# Side-chain edits in a minibinder against a Kocuria rosea terminase

The starting design was an 81-residue helical minibinder that lay against a helical face of a terminase from Kocuria rosea, or possibly one domain of that protein.

Target sequence: MPELKDAAQETAHEKRRAPRGLGDDGRKLWSSIVKDFELTESEAVILEEAARCRDRIKQLRTVVDAEGVTVMSPQGVKAHPALVEERNQRKLVGQLLASMRLPDLEDEQGTNSRGFYRPRAV

Starting binder sequence: SSMTPEERKAKIEALIMQSAMSITFVYIIAKEGLSGEALAEFKDKHDEAMEAKTAEEMREKFLKVLKEKGFEEALKEFLNQ

This is the structural model for those sequences.
């Protein structure tokens, strides 16, 4: 395996750069992962999508912070669509990161789905 | 900045469509086992669709990409989950 490692080291010399167009939150997520993990091609694509989700979460939070958690509709008060979507995006980030099968995530409990249970609604 | 209600609705709809495209895109990558040039091409087209001006344009472009790449069956399976 030394020959494969040497070839990987030469390729890794051009360490993956953050995708263009990420905001601050997306770049933070990207950097936090690539710092500690060498990603496959598909894992890097998945991480980019998760990073963009973090930026979308920030945008949705900004709308909610400015407008509150509810809106008025013809049928009365209802949850702000941006708040609903923010919750969905936070779930999506977790799902995308879990699908990358990073060693720390797989080793955490080494057991059935209990170690990766889906949180109940708050 | 002050947006009209219509502009705000359109922005939120675009963010929602981008999210739907992201999860579908990743599902298809895994389902089809994409790598190399096929993955790079699909990613390029996905990213182009993400930059469309409206949610409707994003959806139209993304569905066109899925049809061109032959991923309609994978989309159907995703939507049935």
């Amino acid at each position: 395996m030394p020959e494969l490692k040497d070839a990987a080291q030469e390729t890794a010399h051009e360490k993956r750069r953050a995708p263009r167009g990420l905001g601050d939150d997306g770049r933070k997520l990207w950097s936090s992962i690539v710092k500690d993990f060498e990603l496959t091609e598909s894992e890097a694509v998945i991480l980019e999508e998760a990073a963009r989700c973090r930026d979308r979460i920030k945008q949705l939070r900004t709308v909610v912070d400015a407008e509150g958690v509810t809106v008025m509709s013809p049928q009365g008060v209802k949850a702000h669509p941006a708040l609903v979507e923010e919750r969905n995006q936070r779930k999506l980030v977790g799902q995308l990161l879990a699908s990358m099968r990073l060693p720390d995530l797989e080793d955490e409990q080494g057991t059935n789905s209990r170690g990766f249970y889906r949180p109940r609604a708050v | 900045s002050s947006m009209t209600p219509e502009e705000r609705k359109a922005k939120i709809e675009a963010l929602i469509m981008q999210s739907a495209m992201s999860i579908t895109f990743v599902y298809i990558i895994a389902k089809e086992g994409l790598s190399g040039e096929a993955l790079a091409e699909f990613k390029d087209k996905h990213d182009e669709a993400m930059e469309a001006k409206t949610a409707e344009e994003m959806r139209e472009k993304f569905l066109k990409v899925l049809k061109e790449k032959g991923f309609e069956e994978a989309l159907k399976e995703f939507l049935n989950q």

The binder's first helix made most of the contacts. Its hydrophobic I12, L15, I23, F25 and V26 met a surface that included the target's V45, L60, A82, L92 and L96, while its S19 and S22 supplied hydrogen bonds. The second helix brought binder L39, K43, H46 and D47 alongside the target's acidic stretch from E41 to E49.

All structures and effects described here were computed, by comparing predicted interfaces, and none was measured. Each variant was made from the working design, the highest-ranked sequence up to that point, and compared with it.

## L39->Q

Binder L39, in the second helix, rested against the target's E41, S42 and V45. Its replacement by glutamine was disfavored by the calculation, and leucine stayed. The variant could not be placed reliably on the target, so its contacts were unknown. A polar amide probably covered V45 less well than a hydrocarbon side chain.

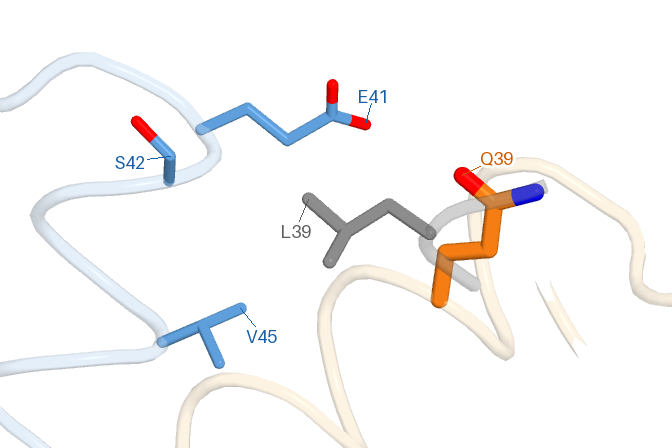
L39->Q laid onto the earlier pose near target E41, S42 and V45, with the old side chain gray, the new one orange and target residues blue. Only one of the repeated predictions is pictured each time, with dashes for its possible hydrogen bonds; the description keeps to bonds found in a majority of the models.

## F25->R

The ring of binder F25, in the first helix, lay across the target's V45 and E49. With arginine there, the variant ranked lower and was set aside. No dependable pose emerged. Although a positive charge might have complemented E49, it apparently could not replace a flat, nonpolar ring.

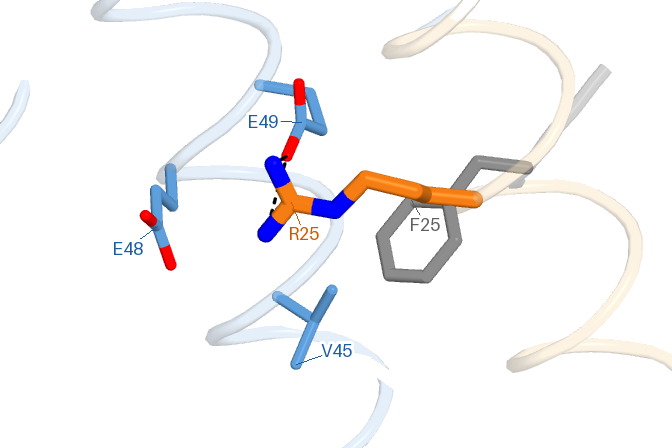
F25->R beside target V45, E48 and E49.

## S22->A, I23->R and L75->A

In the binder's first helix, S22 hydrogen-bonded to target E49 and R56, and I23 touched target L92. Binder L75, in the fourth helix, had no consistent contact with the target. Together, alanine at 22 and 75 and arginine at 23 gave a large predicted gain, and this variant became the working design.

Binder A22 only grazed the serine's former partners, and binder H46 lost its hold on target E49. The new R23 kept the contact with target L92 and added a hydrogen bond to Q95. Arginine can lay its aliphatic stem on a hydrophobic residue while its tip reaches a polar one, which may have helped, but this comparison could not separate the edits.

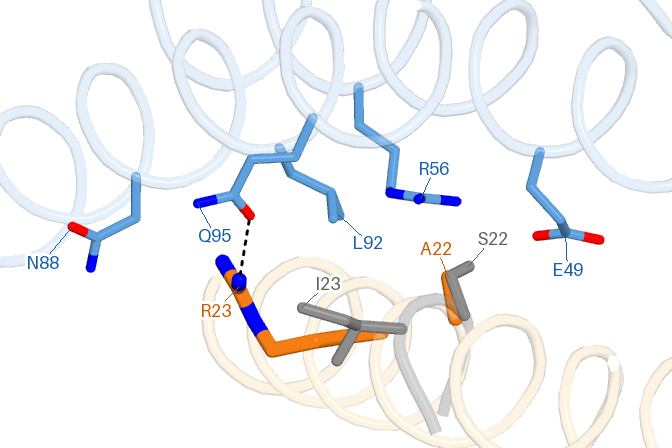
S22->A and I23->R among target E49, R56, N88, L92 and Q95.

## K43->L

Binder K43, in the second helix, leaned on target V45 and formed a salt bridge with E48. When it became leucine, the modelled interface deteriorated sharply, so lysine was retained. Leucine touched both target residues but could not pair with the carboxylate, and the backbone hydrogen bond from binder G36 to target E41 also disappeared. The missing charge was the likeliest cause.

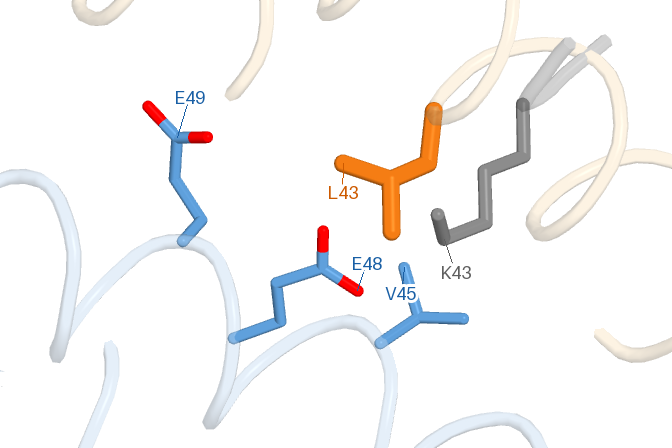
K43->L next to target V45, E48 and E49.

## F25->D

Aspartate was next substituted for binder F25, the ring that had met target V45 and E49. The calculation strongly disfavored it, and the working design stood. The variant had no reliable pose. Aspartate removed the aromatic surface and presumably also brought a repulsive charge toward E49.

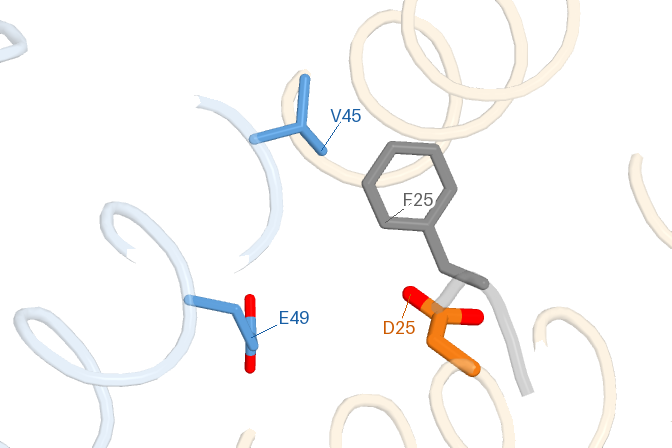
F25->D with target V45 and E49.

## E13->A

Binder E13 belonged to the first helix but made no lasting contact with the target. The alanine variant ranked higher and was carried forward. Alanine made no lasting contact either, so the contacts did not explain the gain. Its high helix propensity, or the removal of a negative charge, may have contributed.

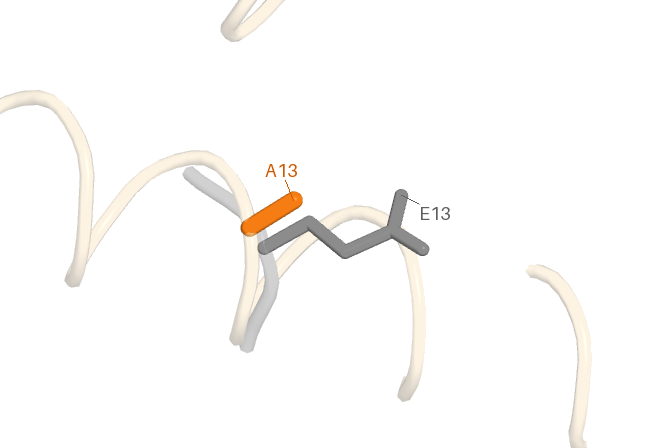
E13->A, with no target residue close enough to be drawn.

## R23->I

This edit restored the original isoleucine at binder position 23, where arginine touched target L92 and hydrogen-bonded to Q95. A large predicted loss followed, and arginine was kept. The variant no longer settled into a trustworthy pose. The reversion showed that R23 mattered in this background, probably because isoleucine lacks its reach and polar tip. It left the separate effects of S22->A and L75->A unresolved.

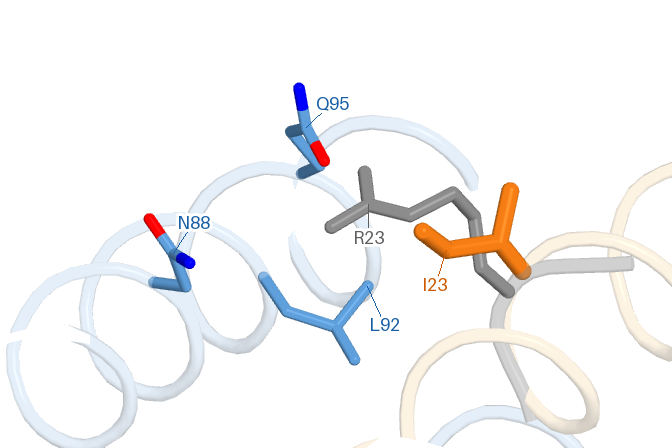
R23->I near target N88, L92 and Q95.

## H46->R

By this stage binder H46, in the second helix, only brushed target E49. With arginine in its place the modelled interface improved, and the variant became the working design. R46 formed a salt bridge with E49, for which a long, reliably charged side chain was plausibly better suited than histidine.

The pose also shifted. Binder I12, I16 and S19 gained contacts with target V63, P81 and E85, respectively, while binder R8 and K11 left target V63 and Q59. The gain may therefore have reflected the new seating as well as the charge pair.

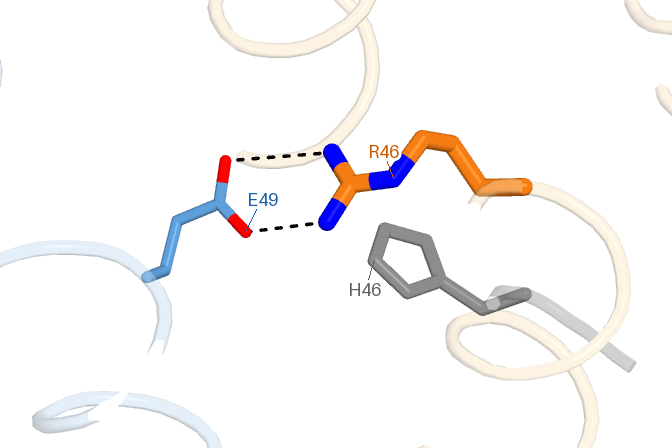
H46->R facing target E49.

## A22->T

Binder A22 sat in light contact with target E49, R56, Q89 and L92. Threonine at this position ranked lower and was not adopted. It pressed against target E49, but neighboring binder residues lost contacts: S19 its backbone hydrogen bond to target Q89, R23 its contact with N88, and V26 its contact with L92. Although other contacts formed, the branched side chain seemed to unsettle a spot that suited a smaller one.

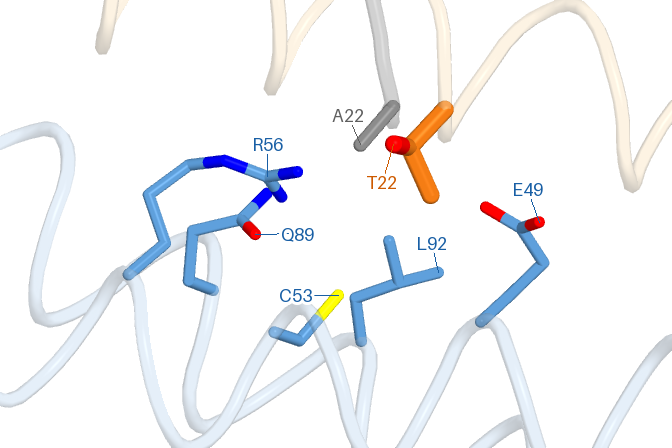
A22->T surrounded by target E49, C53, R56, Q89 and L92.

## I12->V, L15->I and R46->Y

Binder I12 touched target V63, L15 lay against target R56, Q59 and L60, and R46 paired with target E49. Changing them to valine, isoleucine and tyrosine produced a predicted loss, leaving the working design as it was.

The pose moved, and binder V12 met target L60, V63, P81 and A82, while binder I15 lost target Q59. Binder Y46 offered target E49 a hydrogen bond and surface contact in place of the salt bridge. Losing that charge pair may have been costly, but no edit could be singled out.

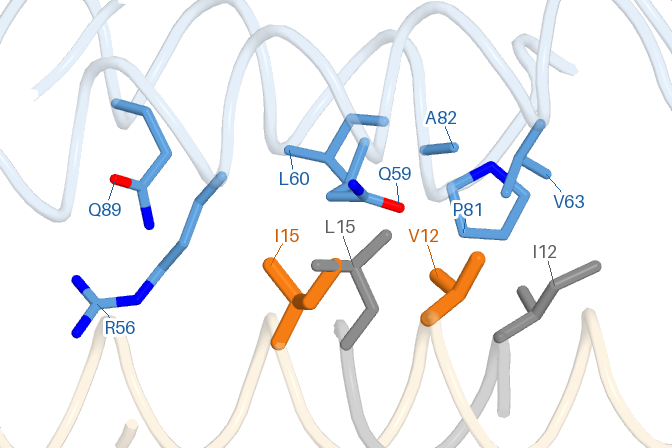
I12->V and L15->I with target R56, Q59, L60, V63, P81, A82 and Q89.

## I12->W, F25->L and V26->L

Along the binder's first helix, I12 contacted target V63, F25 contacted E49, and V26 contacted L92 and L96. The variant with tryptophan at 12 and leucine at 25 and 26 ranked far lower and was discarded.

Binder W12 additionally reached target H80 and P81 and hydrogen-bonded to E67, L25 stayed on E49, and L26 extended to Q95. However, binder S19 lost its hydrogen bond to target E85, and L15 parted from target R56. The bulkier residues may have disturbed the helix's fit, although their effects were confounded with the loss of the ring.

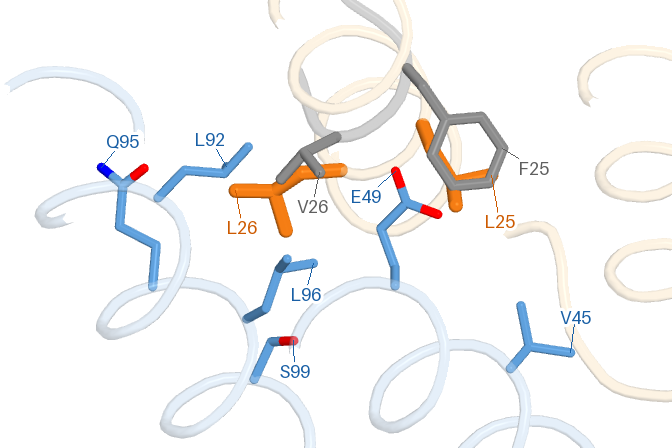
F25->L and V26->L near target V45, E49, L92, Q95, L96 and S99.

## F25->L

Here leucine alone replaced binder F25, which rested on target E49. The modelled interface deteriorated markedly, and phenylalanine remained. Leucine touched both V45 and E49 of the target, so no missing partner explained the result. Hydrophobicity by itself seemed insufficient, which pointed to the size or flatness of the ring. This edit could also have accounted for much of the preceding variant's loss.

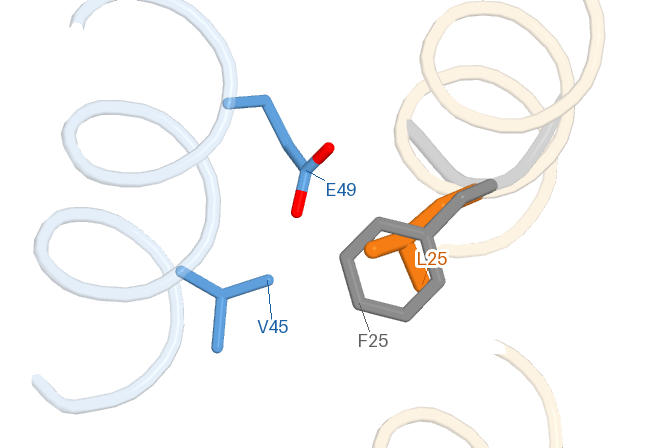
F25->L beside target V45 and E49, with the old binder laid onto the new pose.

## L15->M

Binder L15 nestled among target R56, Q59 and L60. Methionine was heavily disfavored by the calculation and was not carried forward. It retained Q59 and L60 but lost R56. Leucine's particular branched shape probably filled this site better than a flexible, unbranched chain.

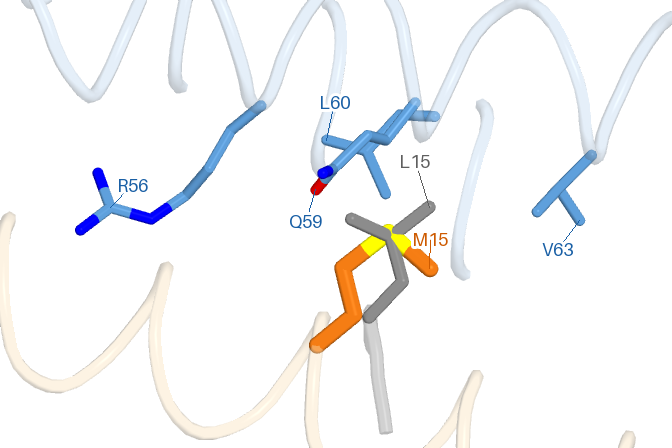
L15->M among target R56, Q59, L60 and V63.

## D47->N

Binder D47, in the second helix, stood close to the like charge of target E48. The neutral asparagine variant ranked lower, so aspartate stayed. N47 made only marginal contact with E48. Relieving a repulsion might have been expected to help, and the contacts did not account for the loss.

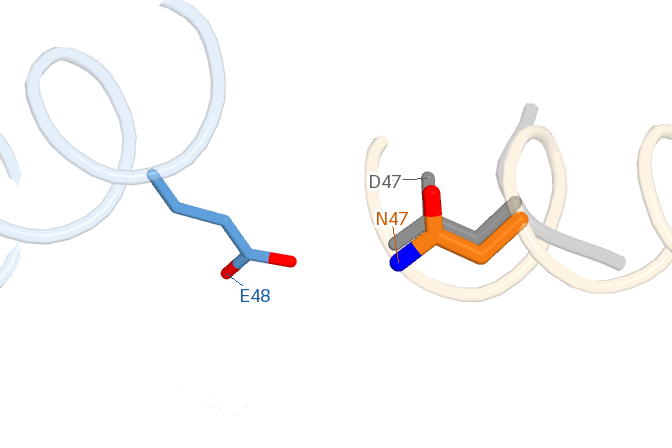
D47->N opposite target E48.

## F25->R

Arginine was again put in place of binder F25, which lay on target E49, now in a design containing R46. The result was a large predicted loss, and the ring was kept. This time a pose was obtained, with R25 forming a salt bridge to E49. Backbone hydrogen bonds from binder S19 to target Q89 and from binder G36 to target S42 were lost. Even a completed charge pair apparently did not substitute for the aromatic side chain.

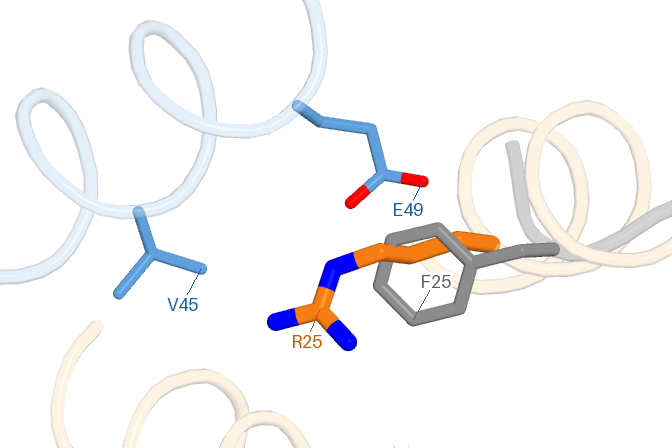
F25->R alongside target V45 and E49.

## K43->L

Leucine was likewise retried at binder K43, which touched target V45 and E48 and formed a salt bridge with the latter. The variant ranked far below the working design and was dropped. L43 contacted only V45, and binder L15 lost target R56. The agreement between backgrounds supported the inference that the lysine's charge mattered.

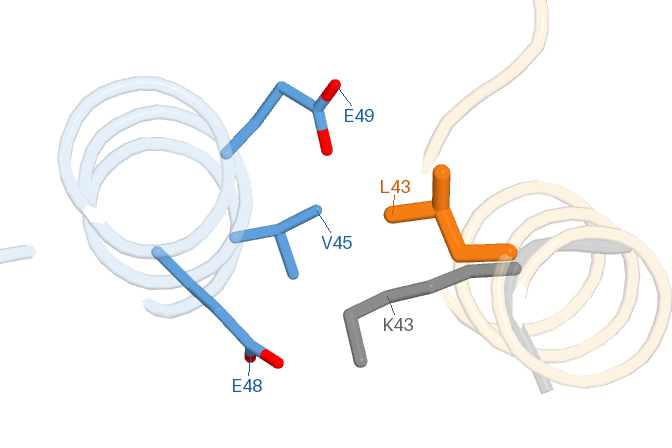
K43->L with target V45, E48 and E49.

## S19->M, A22->T and V26->L

Binder S19 hydrogen-bonded to target E85 and Q89, A22 grazed target E49, R56, Q89 and L92, and V26 lay against target L92 and L96. Introducing methionine, threonine and leucine, respectively, was strongly disfavored, and none was retained.

Binder M19 spread over target R56, L60, E85 and Q89 without the serine's hydrogen bonds. Binder T22 touched target E49 and hydrogen-bonded to R56, while binder L26 left target L92 for I46 and E49, keeping L96. Threonine had already been disfavored alone. Added bulk and the lost polar anchor may have deepened the loss, but their shares were unknown.

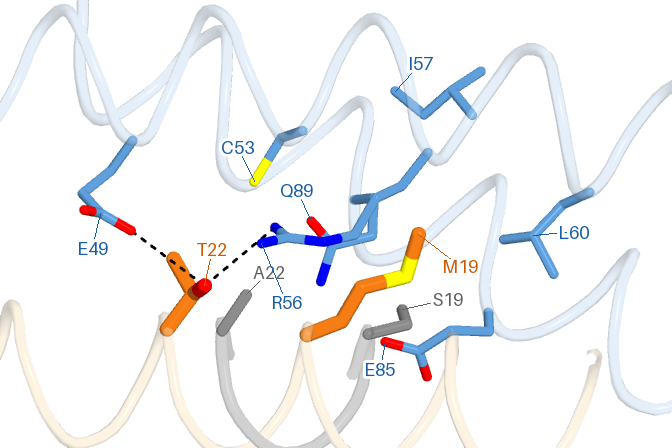
S19->M and A22->T among target E49, C53, R56, I57, L60, E85 and Q89.

## Q18->Y, S35->L and K43->D

Binder Q18, in the first helix, skimmed target R56, and S35, in the following loop, skimmed target S42. Binder K43 lay on target V45 and paired with E48. With tyrosine, leucine and aspartate at these positions, the modelled interface deteriorated greatly, and the working design was unchanged. No credible pose was found. Placing a negative charge opposite E48 was a plausible cause, given the leucine results at position 43, but the edits were not tested separately.

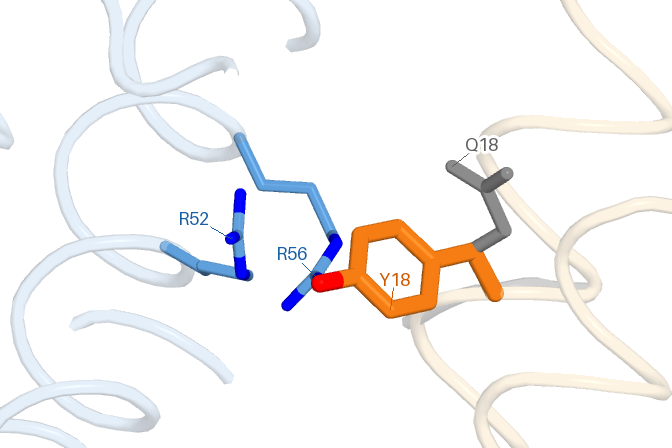
Q18->Y laid onto the earlier pose near target R52 and R56.

## The final design and what the target favors

The best design overall carried E13->A, S22->A, I23->R, H46->R and L75->A. It ranked far above the start, and its interface was predicted with confidence.

Final binder sequence: SSMTPEERKAKIAALIMQSAMARTFVYIIAKEGLSGEALAEFKDKRDEAMEAKTAEEMREKFLKVLKEKGFEEAAKEFLNQ

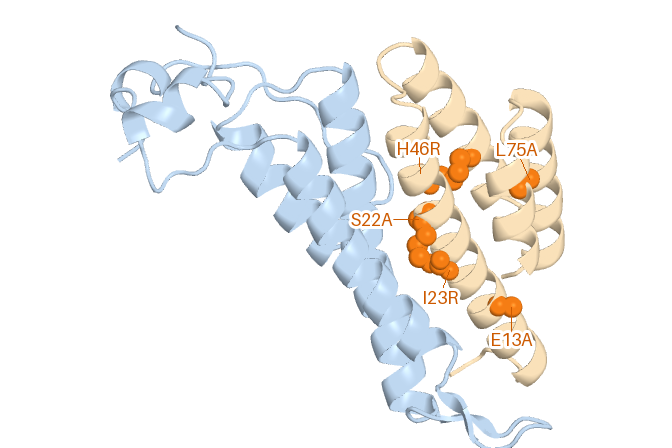
The final complex, with the target pale blue, the binder pale orange and the side chains that differ from the start as orange spheres.

The predictions favored positive side chains at specific binder positions facing the target's glutamates: K43 at E48, R46 at E49, and R23, which in the final pose formed a salt bridge with E85 and touched N88. They also favored well-fitted nonpolar side chains on the binder: phenylalanine at 25 over target E49, leucine at 15 against target R56, Q59 and L60, and leucine at 39 against target S42 and V45.

At binder position 22, alanine was preferred to threonine. Binder S19, hydrogen-bonded to target E85 and Q89, and binder I12 and V26, on target V63 and on L92 and L96, also carried the interface, though they were changed only in combinations.

The calculations argued against replacing the ring at binder position 25 with a charged or aliphatic residue, removing the positive charge at 23 or 43, and enlarging the small residues along the first helix. Neutralizing binder D47 was also disfavored, despite the like charge nearby. Added contacts often accompanied a lower rank, so the predictions appeared to reward the shape and charge of each side chain more than the number of target residues it reached.